# Tuning a nanobody against a bacterial porin family protein

The target was a porin family protein from a Betaproteobacteria bacterium, and the binder was a 113-residue nanobody.

Target sequence: MKKWLVAASLVSLCSFAQAESGVFLGLSMQLGGNISARDIGLTAKVVSSNREDRAVLGGGINVYPFGSGPTRVGLDVGAGYQGSRFGAMVGYDLLLGRPTLNAGYVNTSNR

Starting nanobody: EVQLVESGGGVVQPGGSLRLSCVASRITHRPAVMAWYRQTPGNQRDWLATIANFDYTNYADSVKGRFTVSRDNAKNTVYLQMNSLRPEDTALYYCRDDNYDYWGQGTLVTVSS

The two are predicted to dock like this:
């Protein structure tokens, strides 16, 4: 494969993400079983839109630093809604195998 | 109620190998995240290894390269292959369903000449 084809693909991905995507930063809670501090953590996701008042799809990472053992890291995909600066999402953590509830800040743009 | 049963513990000489098994029964859903811990008397349980979905594995530095975690989802069984065993590996070994915080009873491993 010629290296310029790979470079063009990477540039296209970056352009797509910056032009239309949003960033969701916030808290994540693993659902199911008895909820405890070990099930609450942080999330960073890319969402399908950076616009206000919009339903979005998203995916990213979750980090659960509490409880015994090492910090748990998960890979979350989900859907939600974002208002002017805040959003909420429901998801499923593919690595940890649990549904999630997420709330956070979204860097929205009114365009 | 989930029940975890460890087996495979015993006495082995330094440099030897053992394979531990952990069978999950009475489950309502397949355990997605399973882990191994060990404990010496008077100490907290030390994390050793975790296996998550897609067989994503993670190990404590103290056992990396010597221990291998694996599983057979058809049998709801998680394994810990322990190689190059040292006397400091002597402990009670536990498996844990890390999602729902269930623990087994433990299996004793003694490394002694």
């Amino acid at each position: 494969m010629k290296k310029w084809l790979v470079a063009a693909s990477l540039v296209s991905l970056c352009s797509f993400a910056q032009a239309e995507s949003g960033v969701f930063l916030g808290l994540s809670m693993q659902l199911g079983g008895n909820i405890s501090a070990r099930d609450i953590g942080l999330t960073a996701k890319v969402v399908s839109s950076n616009r206000e008042d919009r339903a979005v799809l998203g995916g990213g990472i979750n980090v659960y630093p509490f409880g015994s053992g090492p910090t748990r890291v998960g890979l979350d995909v989900g859907a939600g809604y974002q208002g002017s600066r805040f959003g909420a999402m429901v998801g499923y953590d593919l690595l940890l195998g649990r549904p999630t509830l997420n709330a956070g800040y979204v860097n929205t743009s009114n365009r | 109620e989930v029940q975890l049963v460890e087996s495979g513990g015993g006495v082995v000489q330094p440099g030897g190998s053992l394979r531990l098994s952990c069978v999950a029964s009475r489950i309502t859903h397949r355990p997605a995240v399973m882990a191994w811990y060990r404990q010496t008397p008077g100490n907290q349980r030390d994390w050793l290894a975790t296996i998550a979905n897609f067989d994503y594995t993670n190990y404590a530095d103290s056992v990396k390269g010597r221990f291998t975690v694996s599983r057979d989802n058809a049998k709801n069984t998680v394994y810990l292959q322990m190689n190059s065993l040292r006397p400091e590996d002597t402990a009670l070994y536990y498996c844990r369903d890390d999602n729902y915080d269930y623990w087994g009873q433990g299996t004793l491993v003694t490394v002694s000449s």

The site combined a greasy loop (Leu94, Leu95 and Leu96), loop residues Gly32, Gly33 and Pro70, and positive charges from Arg38 in a helix and Arg98 in a strand. Residues are numbered sequentially along each chain, not by an antibody scheme.

All structures and outcomes here were computed, not measured. Each mutant was compared with the parent, the best design so far, and its mutations were kept only if it ranked higher.

## 1. Arg96Tyr

The binder's Arg96, in CDR3, hydrogen-bonded to target Ser68 and sat near the like charge of target Arg38. Tyrosine was predicted to be neutral here. It only grazed Arg38, while binder Asp98 gained a salt bridge to target Arg72. The lost hydrogen bond may have been offset by the better charge balance.

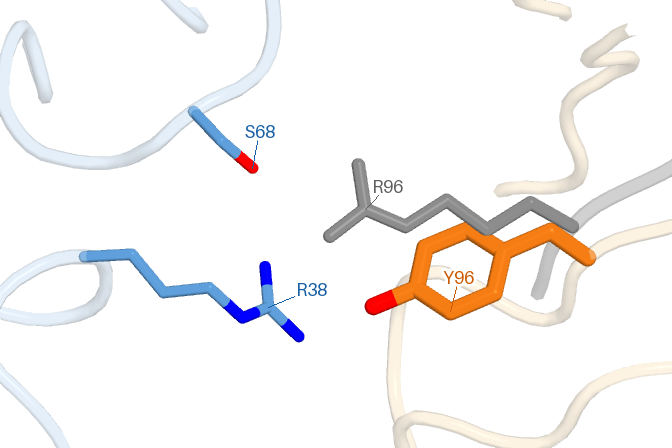
Arg96Tyr beside target Arg38 and Ser68, with the old side chain gray, the new one orange and target residues blue. Each close-up shows one of several predicted models, with close polar atoms joined by dashes; some don't hold up in repeat predictions, and the text doesn't count them.

## 2. Asp98Glu

In CDR3, Asp98 formed a salt bridge with target Arg38 and hydrogen-bonded to it through its own backbone. The mutant ranked about level with the parent. Glutamate preserved these interactions, suggesting room for a longer acid.

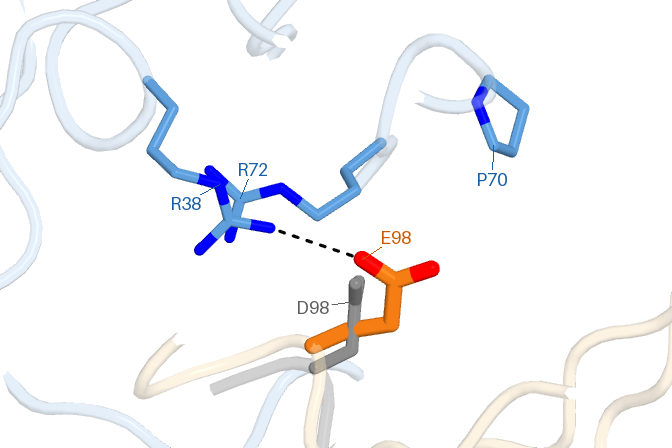
Asp98Glu with target Arg38, Pro70 and Arg72.

## 3. Asn53Gln

Asn53, in CDR2, hydrogen-bonded to the backbone of target Leu94, and both lay against Leu95 and paired with it backbone to backbone. The mutation was predicted to be highly damaging. Glutamine retained the Leu95 interactions and reached target Gly97, but the bond to Leu94 vanished, as did binder Phe54's contact there. The longer amide probably overshot its partner.

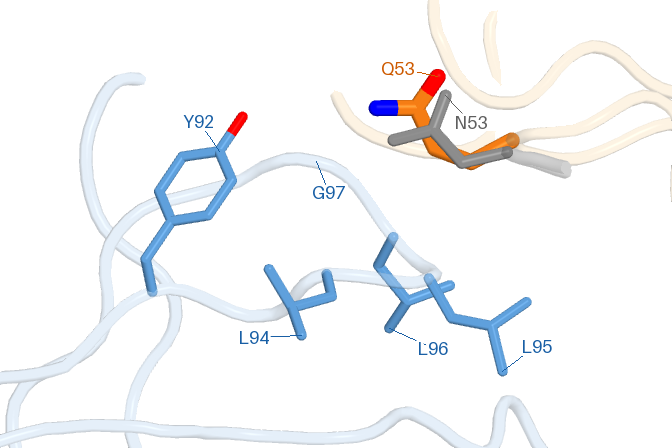
Asn53Gln with target Leu94, Leu95 and Gly97.

## 4. Tyr56Trp+Arg96Lys+Asp98Asn

Tyr56, in CDR2, rested on target Leu95, while Arg96 bonded to target Ser68 and Asp98 paired with target Arg38. By the model, this mutant was less likely to bind. Tryptophan still covered Leu95, but lysine dropped the Ser68 bond while remaining near Arg38, and asparagine gave up the salt bridge. Keeping the repulsion without the attraction was a plausible cause.

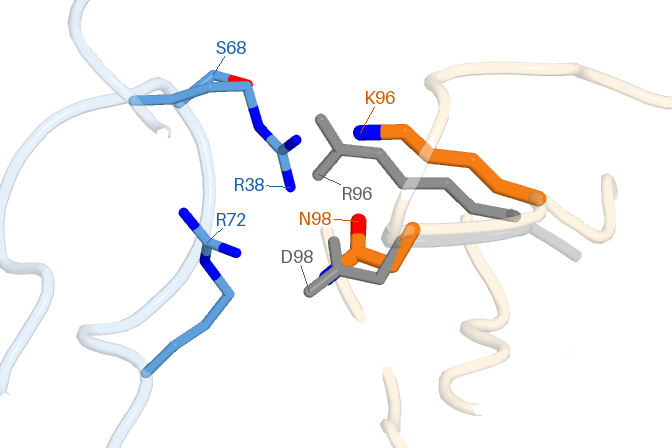
Asp98Asn and Arg96Lys with target Arg38, Ser68 and Arg72.

## 5. Asn53Asp+Phe54Tyr+Asn99Phe

Asn53 and Phe54 held target Leu94 and Leu95. In CDR3, Asn99 hydrogen-bonded to the backbone of target Leu96, leaned on target Arg98 and bonded to it through its own backbone. The mutant ranked far lower, and the model could not place it reliably. Disturbing polar contacts on either side of the leucine loop may have been responsible, but no single mutation could be blamed.

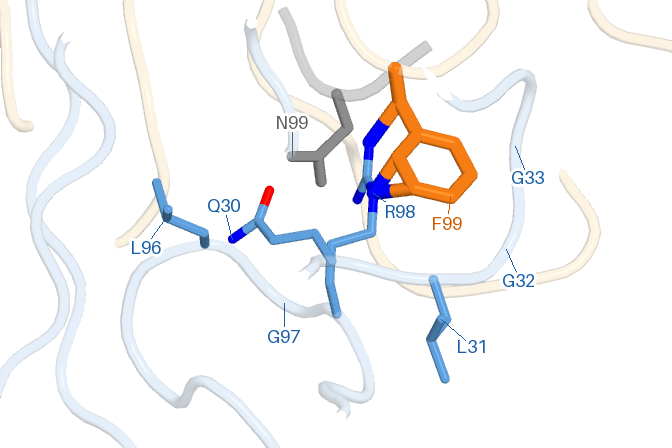
Asn99Phe with target Gly32, Gly33, Leu96 and Arg98.

## 6. Asp98Tyr

Here an aromatic ring replaced the acid that paired with target Arg38. The change was predicted to be deleterious. Tyrosine kept the backbone hydrogen bond and settled against target Gly69 and Arg72, but that packing apparently could not replace the salt bridge.

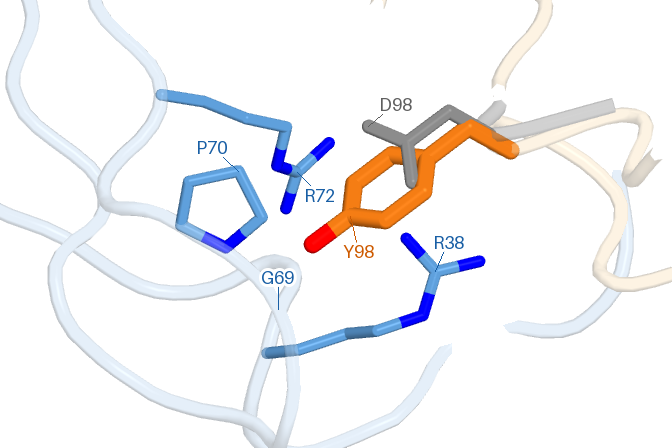
Asp98Tyr with target Arg38, Gly69 and Arg72.

## 7. Asp98Asn

Asp98, the partner of target Arg38, became an amide of nearly the same shape. This mutant ranked lower. The backbone hydrogen bond survived and the salt bridge did not, pointing to charge as the useful property. This mutation alone might have explained mutant 4.

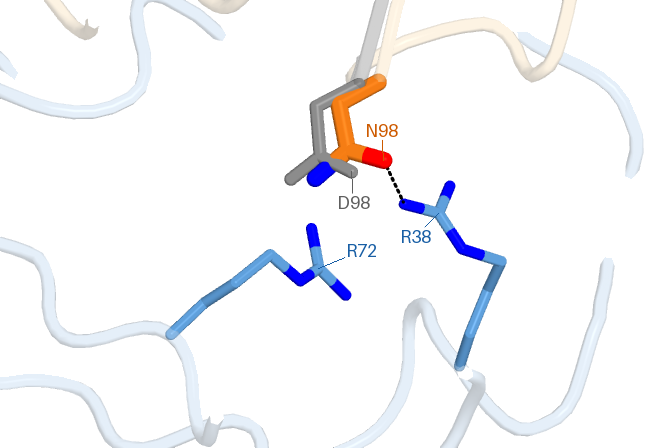
Asp98Asn with target Arg38 and Arg72.

## 8. Tyr100Met

The ring of Tyr100, in CDR3, lay over target Gly32 and Gly33. Methionine was predicted to be tolerated, with no real gain or loss. It merely brushed Gly32, so the ring's packing probably contributed little.

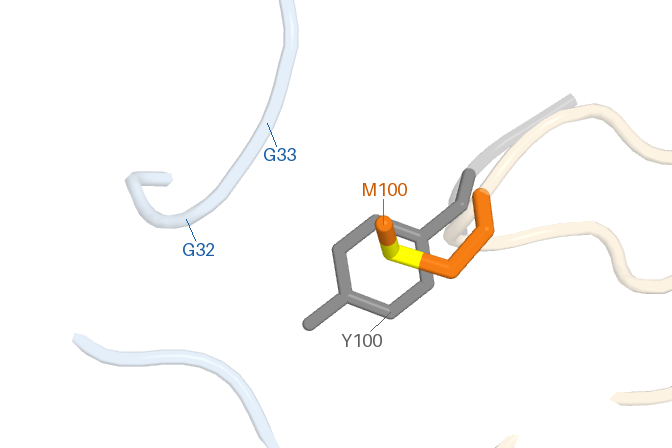
Tyr100Met with target Gly32 and Gly33.

## 9. Ala52Asp

The small methyl group of Ala52, in CDR2, touched target Leu95. With aspartate there, the model judged the nanobody much less likely to bind and found no dependable arrangement for the complex. A larger, charged group was probably hard to bury against leucine.

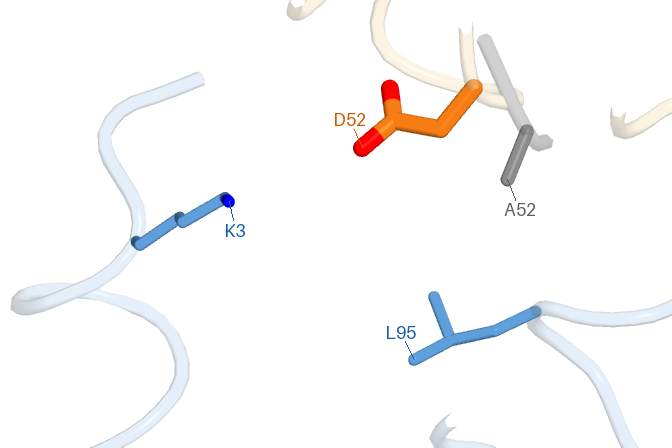
Ala52Asp with target Lys3 and Leu95.

## 10. Asn53Asp

This mutation put an acid in place of the amide that gripped the backbone of target Leu94 and sat against Leu95. It was predicted to be strongly deleterious. Aspartate made no hydrogen bonds to the loop and hardly reached Leu95. Binder Phe54 lost Leu94, Tyr56 lost Leu95, and Asp98 lost its salt bridge.

Unlike asparagine, a charged aspartate side chain cannot donate a hydrogen bond. Taken with the glutamine result, this suggested that the position needed a donor of just the right length.

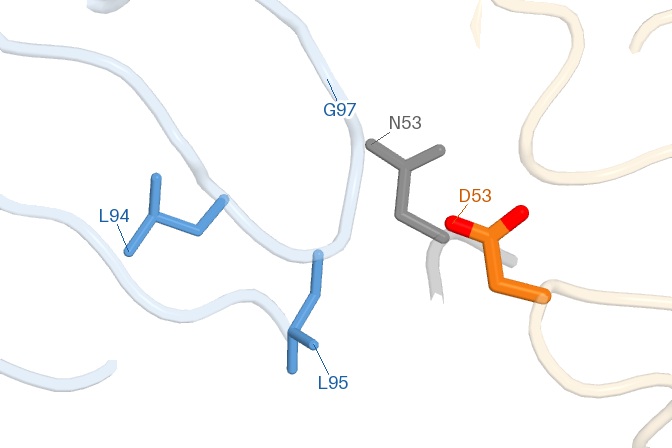
Asn53Asp with target Leu94, Leu95 and Gly97.

## 11. Val33Arg+Tyr56Arg+Asp98Arg

Val33, in CDR1, touched target Leu96, Tyr56 covered target Leu95, and Asp98 paired with target Arg38. The mutant ranked far below the parent and had no convincing docked position. Adding positive charge against leucines and an arginine-rich surface was a likely cause, though the individual effects were not separated.

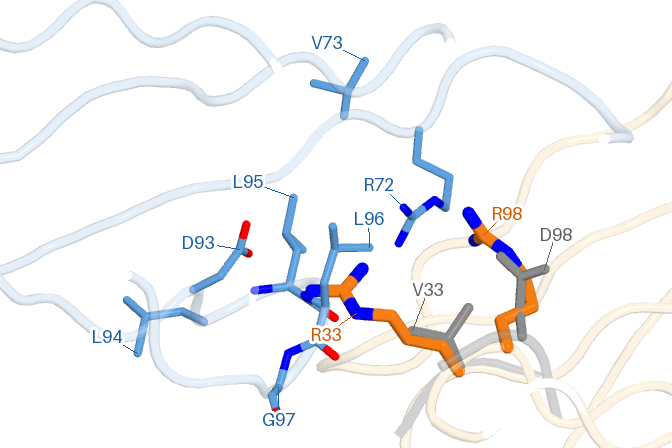
Val33Arg and Asp98Arg overlaid on the parent's pose, with target Arg72, Val73, Leu95 and Leu96.

## 12. Phe54Pro+Arg96Gly+Tyr100Phe

Phe54 lay on target Leu94 and Leu95, Arg96 bonded to target Ser68, and Tyr100 covered target Gly32 and Gly33. The combination was predicted to be severely damaging, and its placement was uncertain. With no reliable contacts to read, one could only suspect that rigid proline or flexible glycine had altered the binding loops.

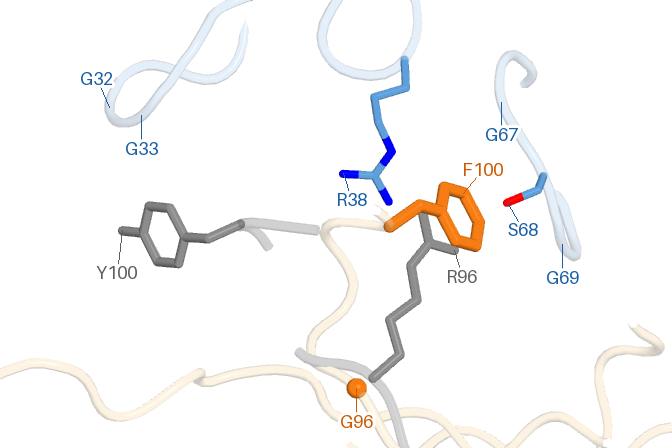
Tyr100Phe and Arg96Gly overlaid on the parent's pose, with target Gly32, Gly33, Arg38 and Ser68.

## 13. His29Ser+Ala52Thr+Phe54Tyr

His29, in CDR1, had no lasting target contact, whereas Ala52 touched target Leu95 and Phe54 spanned Leu94 and Leu95. The mutant was less likely to bind, by the model. Neither serine nor threonine steadily engaged the target, and tyrosine reached only Leu95. Binder Asn53 lost its hydrogen bonds, and binder Ala32 replaced Val33 against target Leu96. Extra bulk around Asn53 may have displaced it.

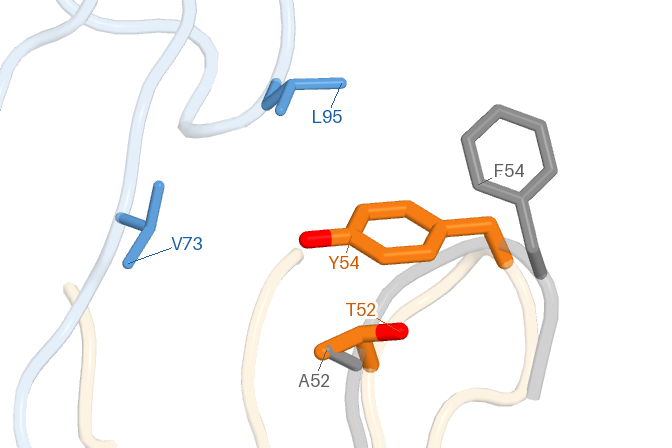
Phe54Tyr and Ala52Thr with target Val73 and Leu95, the parent overlaid on the mutant's pose.

## 14. Asn53Gln+Phe54Ile+Arg96Ile

Asn53 and Phe54 engaged target Leu94 and Leu95, and Arg96 reached target Ser68. Together, the mutations were predicted to be deleterious. Glutamine again missed the Leu94 backbone, Ile54 touched only Leu95, and Ile96 made no stable contact. The drop was smaller than for Asn53Gln alone, which the contacts did not explain.

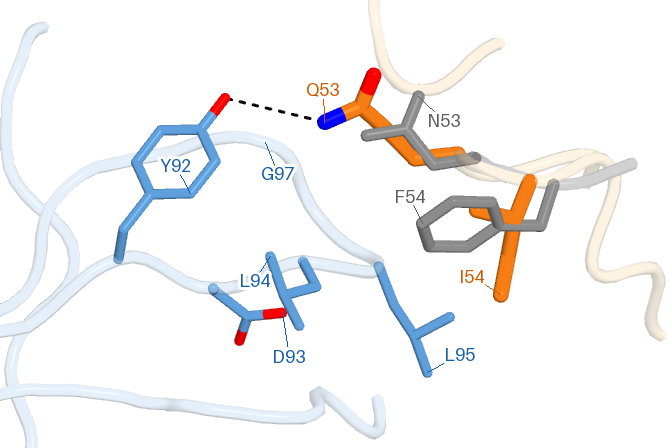
Asn53Gln and Phe54Ile with target Leu94, Leu95 and Gly97.

## 15. Thr50Tyr

Thr50, in CDR2, made no consistent contact with the target. Tyrosine was predicted to be advantageous, and this mutant became the parent. The ring packed against target Pro70 and Arg72, the binder shifted, and Asn99 lost its backbone hydrogen bond to target Arg98. The larger side chain apparently reached surface that threonine could not, outweighing that loss.

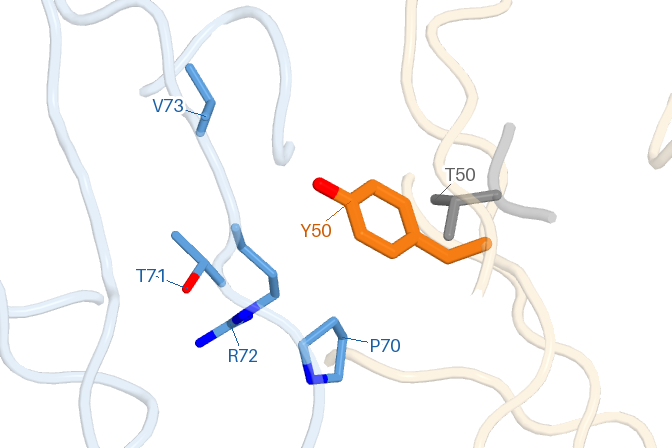
Thr50Tyr with target Pro70, Thr71, Arg72 and Val73.

## 16. His29Ser+Phe54Leu+Asp98Glu

In the Tyr50 parent, His29 stayed clear of the target, Phe54 touched target Leu94, and Asp98 paired with target Arg38. The mutant ranked higher and became the parent, carrying all three mutations forward.

Serine remained out of contact, leucine packed on target Leu95, and glutamate kept the Arg38 interactions while also reaching Pro70. Better packing may have helped, but credit could not be assigned, and Asp98Glu alone had been neutral in the starting design.

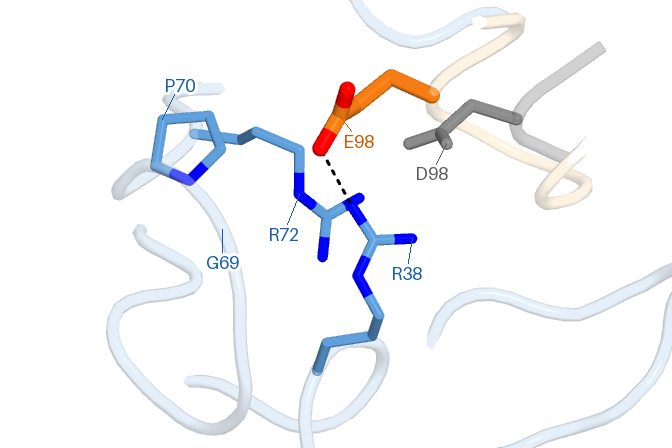
Asp98Glu with target Arg38, Gly69, Pro70 and Arg72.

## 17. Tyr56Ile

Tyr56 now spanned target Val73 and Leu95. Isoleucine made binding less likely, by the model, and was not kept. It held Leu95 but lost Val73, probably because it lacked the ring's reach.

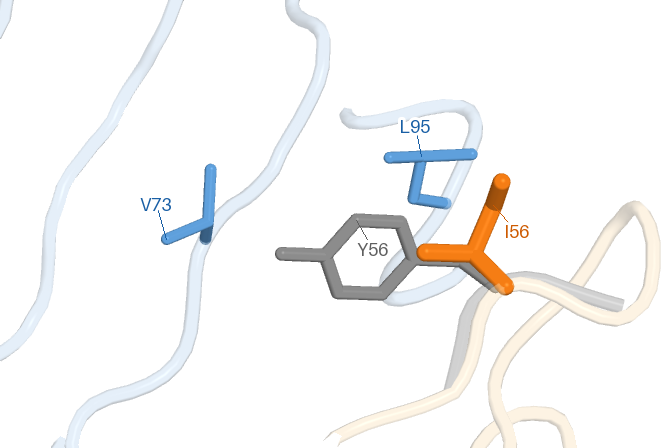
Tyr56Ile with target Val73 and Leu95.

## The final design

The best design was mutant 16, carrying His29Ser+Thr50Tyr+Phe54Leu+Asp98Glu. It ranked far higher than the start, with a confidently predicted interface in which binder Tyr50 also hydrogen-bonded to the backbone of target Val73.

Final nanobody: EVQLVESGGGVVQPGGSLRLSCVASRITSRPAVMAWYRQTPGNQRDWLAYIANLDYTNYADSVKGRFTVSRDNAKNTVYLQMNSLRPEDTALYYCRDENYDYWGQGTLVTVSS

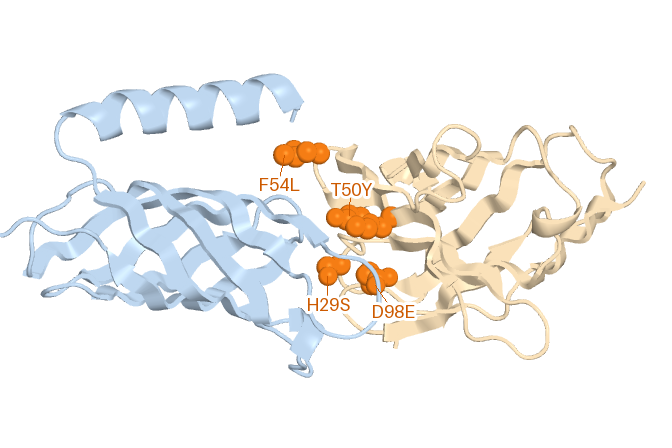
The final complex, with the target pale blue, the binder pale orange and side chains that differ from the start as orange spheres.

## What this target wants from a binder

The predictions favored a precise fit around the target's leucine loop: asparagine at binder position 53 to bond with the backbone, small Ala52 beside it, a hydrophobic residue such as leucine at 54, and a ring at 56 to bridge target Val73 and Leu95. They also favored tyrosine at binder position 50, against target Pro70 and Arg72, and either acid at 98, facing target Arg38.

Binder Val33 and Asn99 held target Leu96, and framework Trp47 touched target Pro70, but none was tested alone. Binder positions 96 and 100 tolerated tyrosine and methionine, respectively.

The model argued against an acid at binder position 52 or 53, a longer amide at 53, and removing the negative charge at 98. Less specifically, it disfavored combinations that added several arginines or put proline and glycine into the binding loops.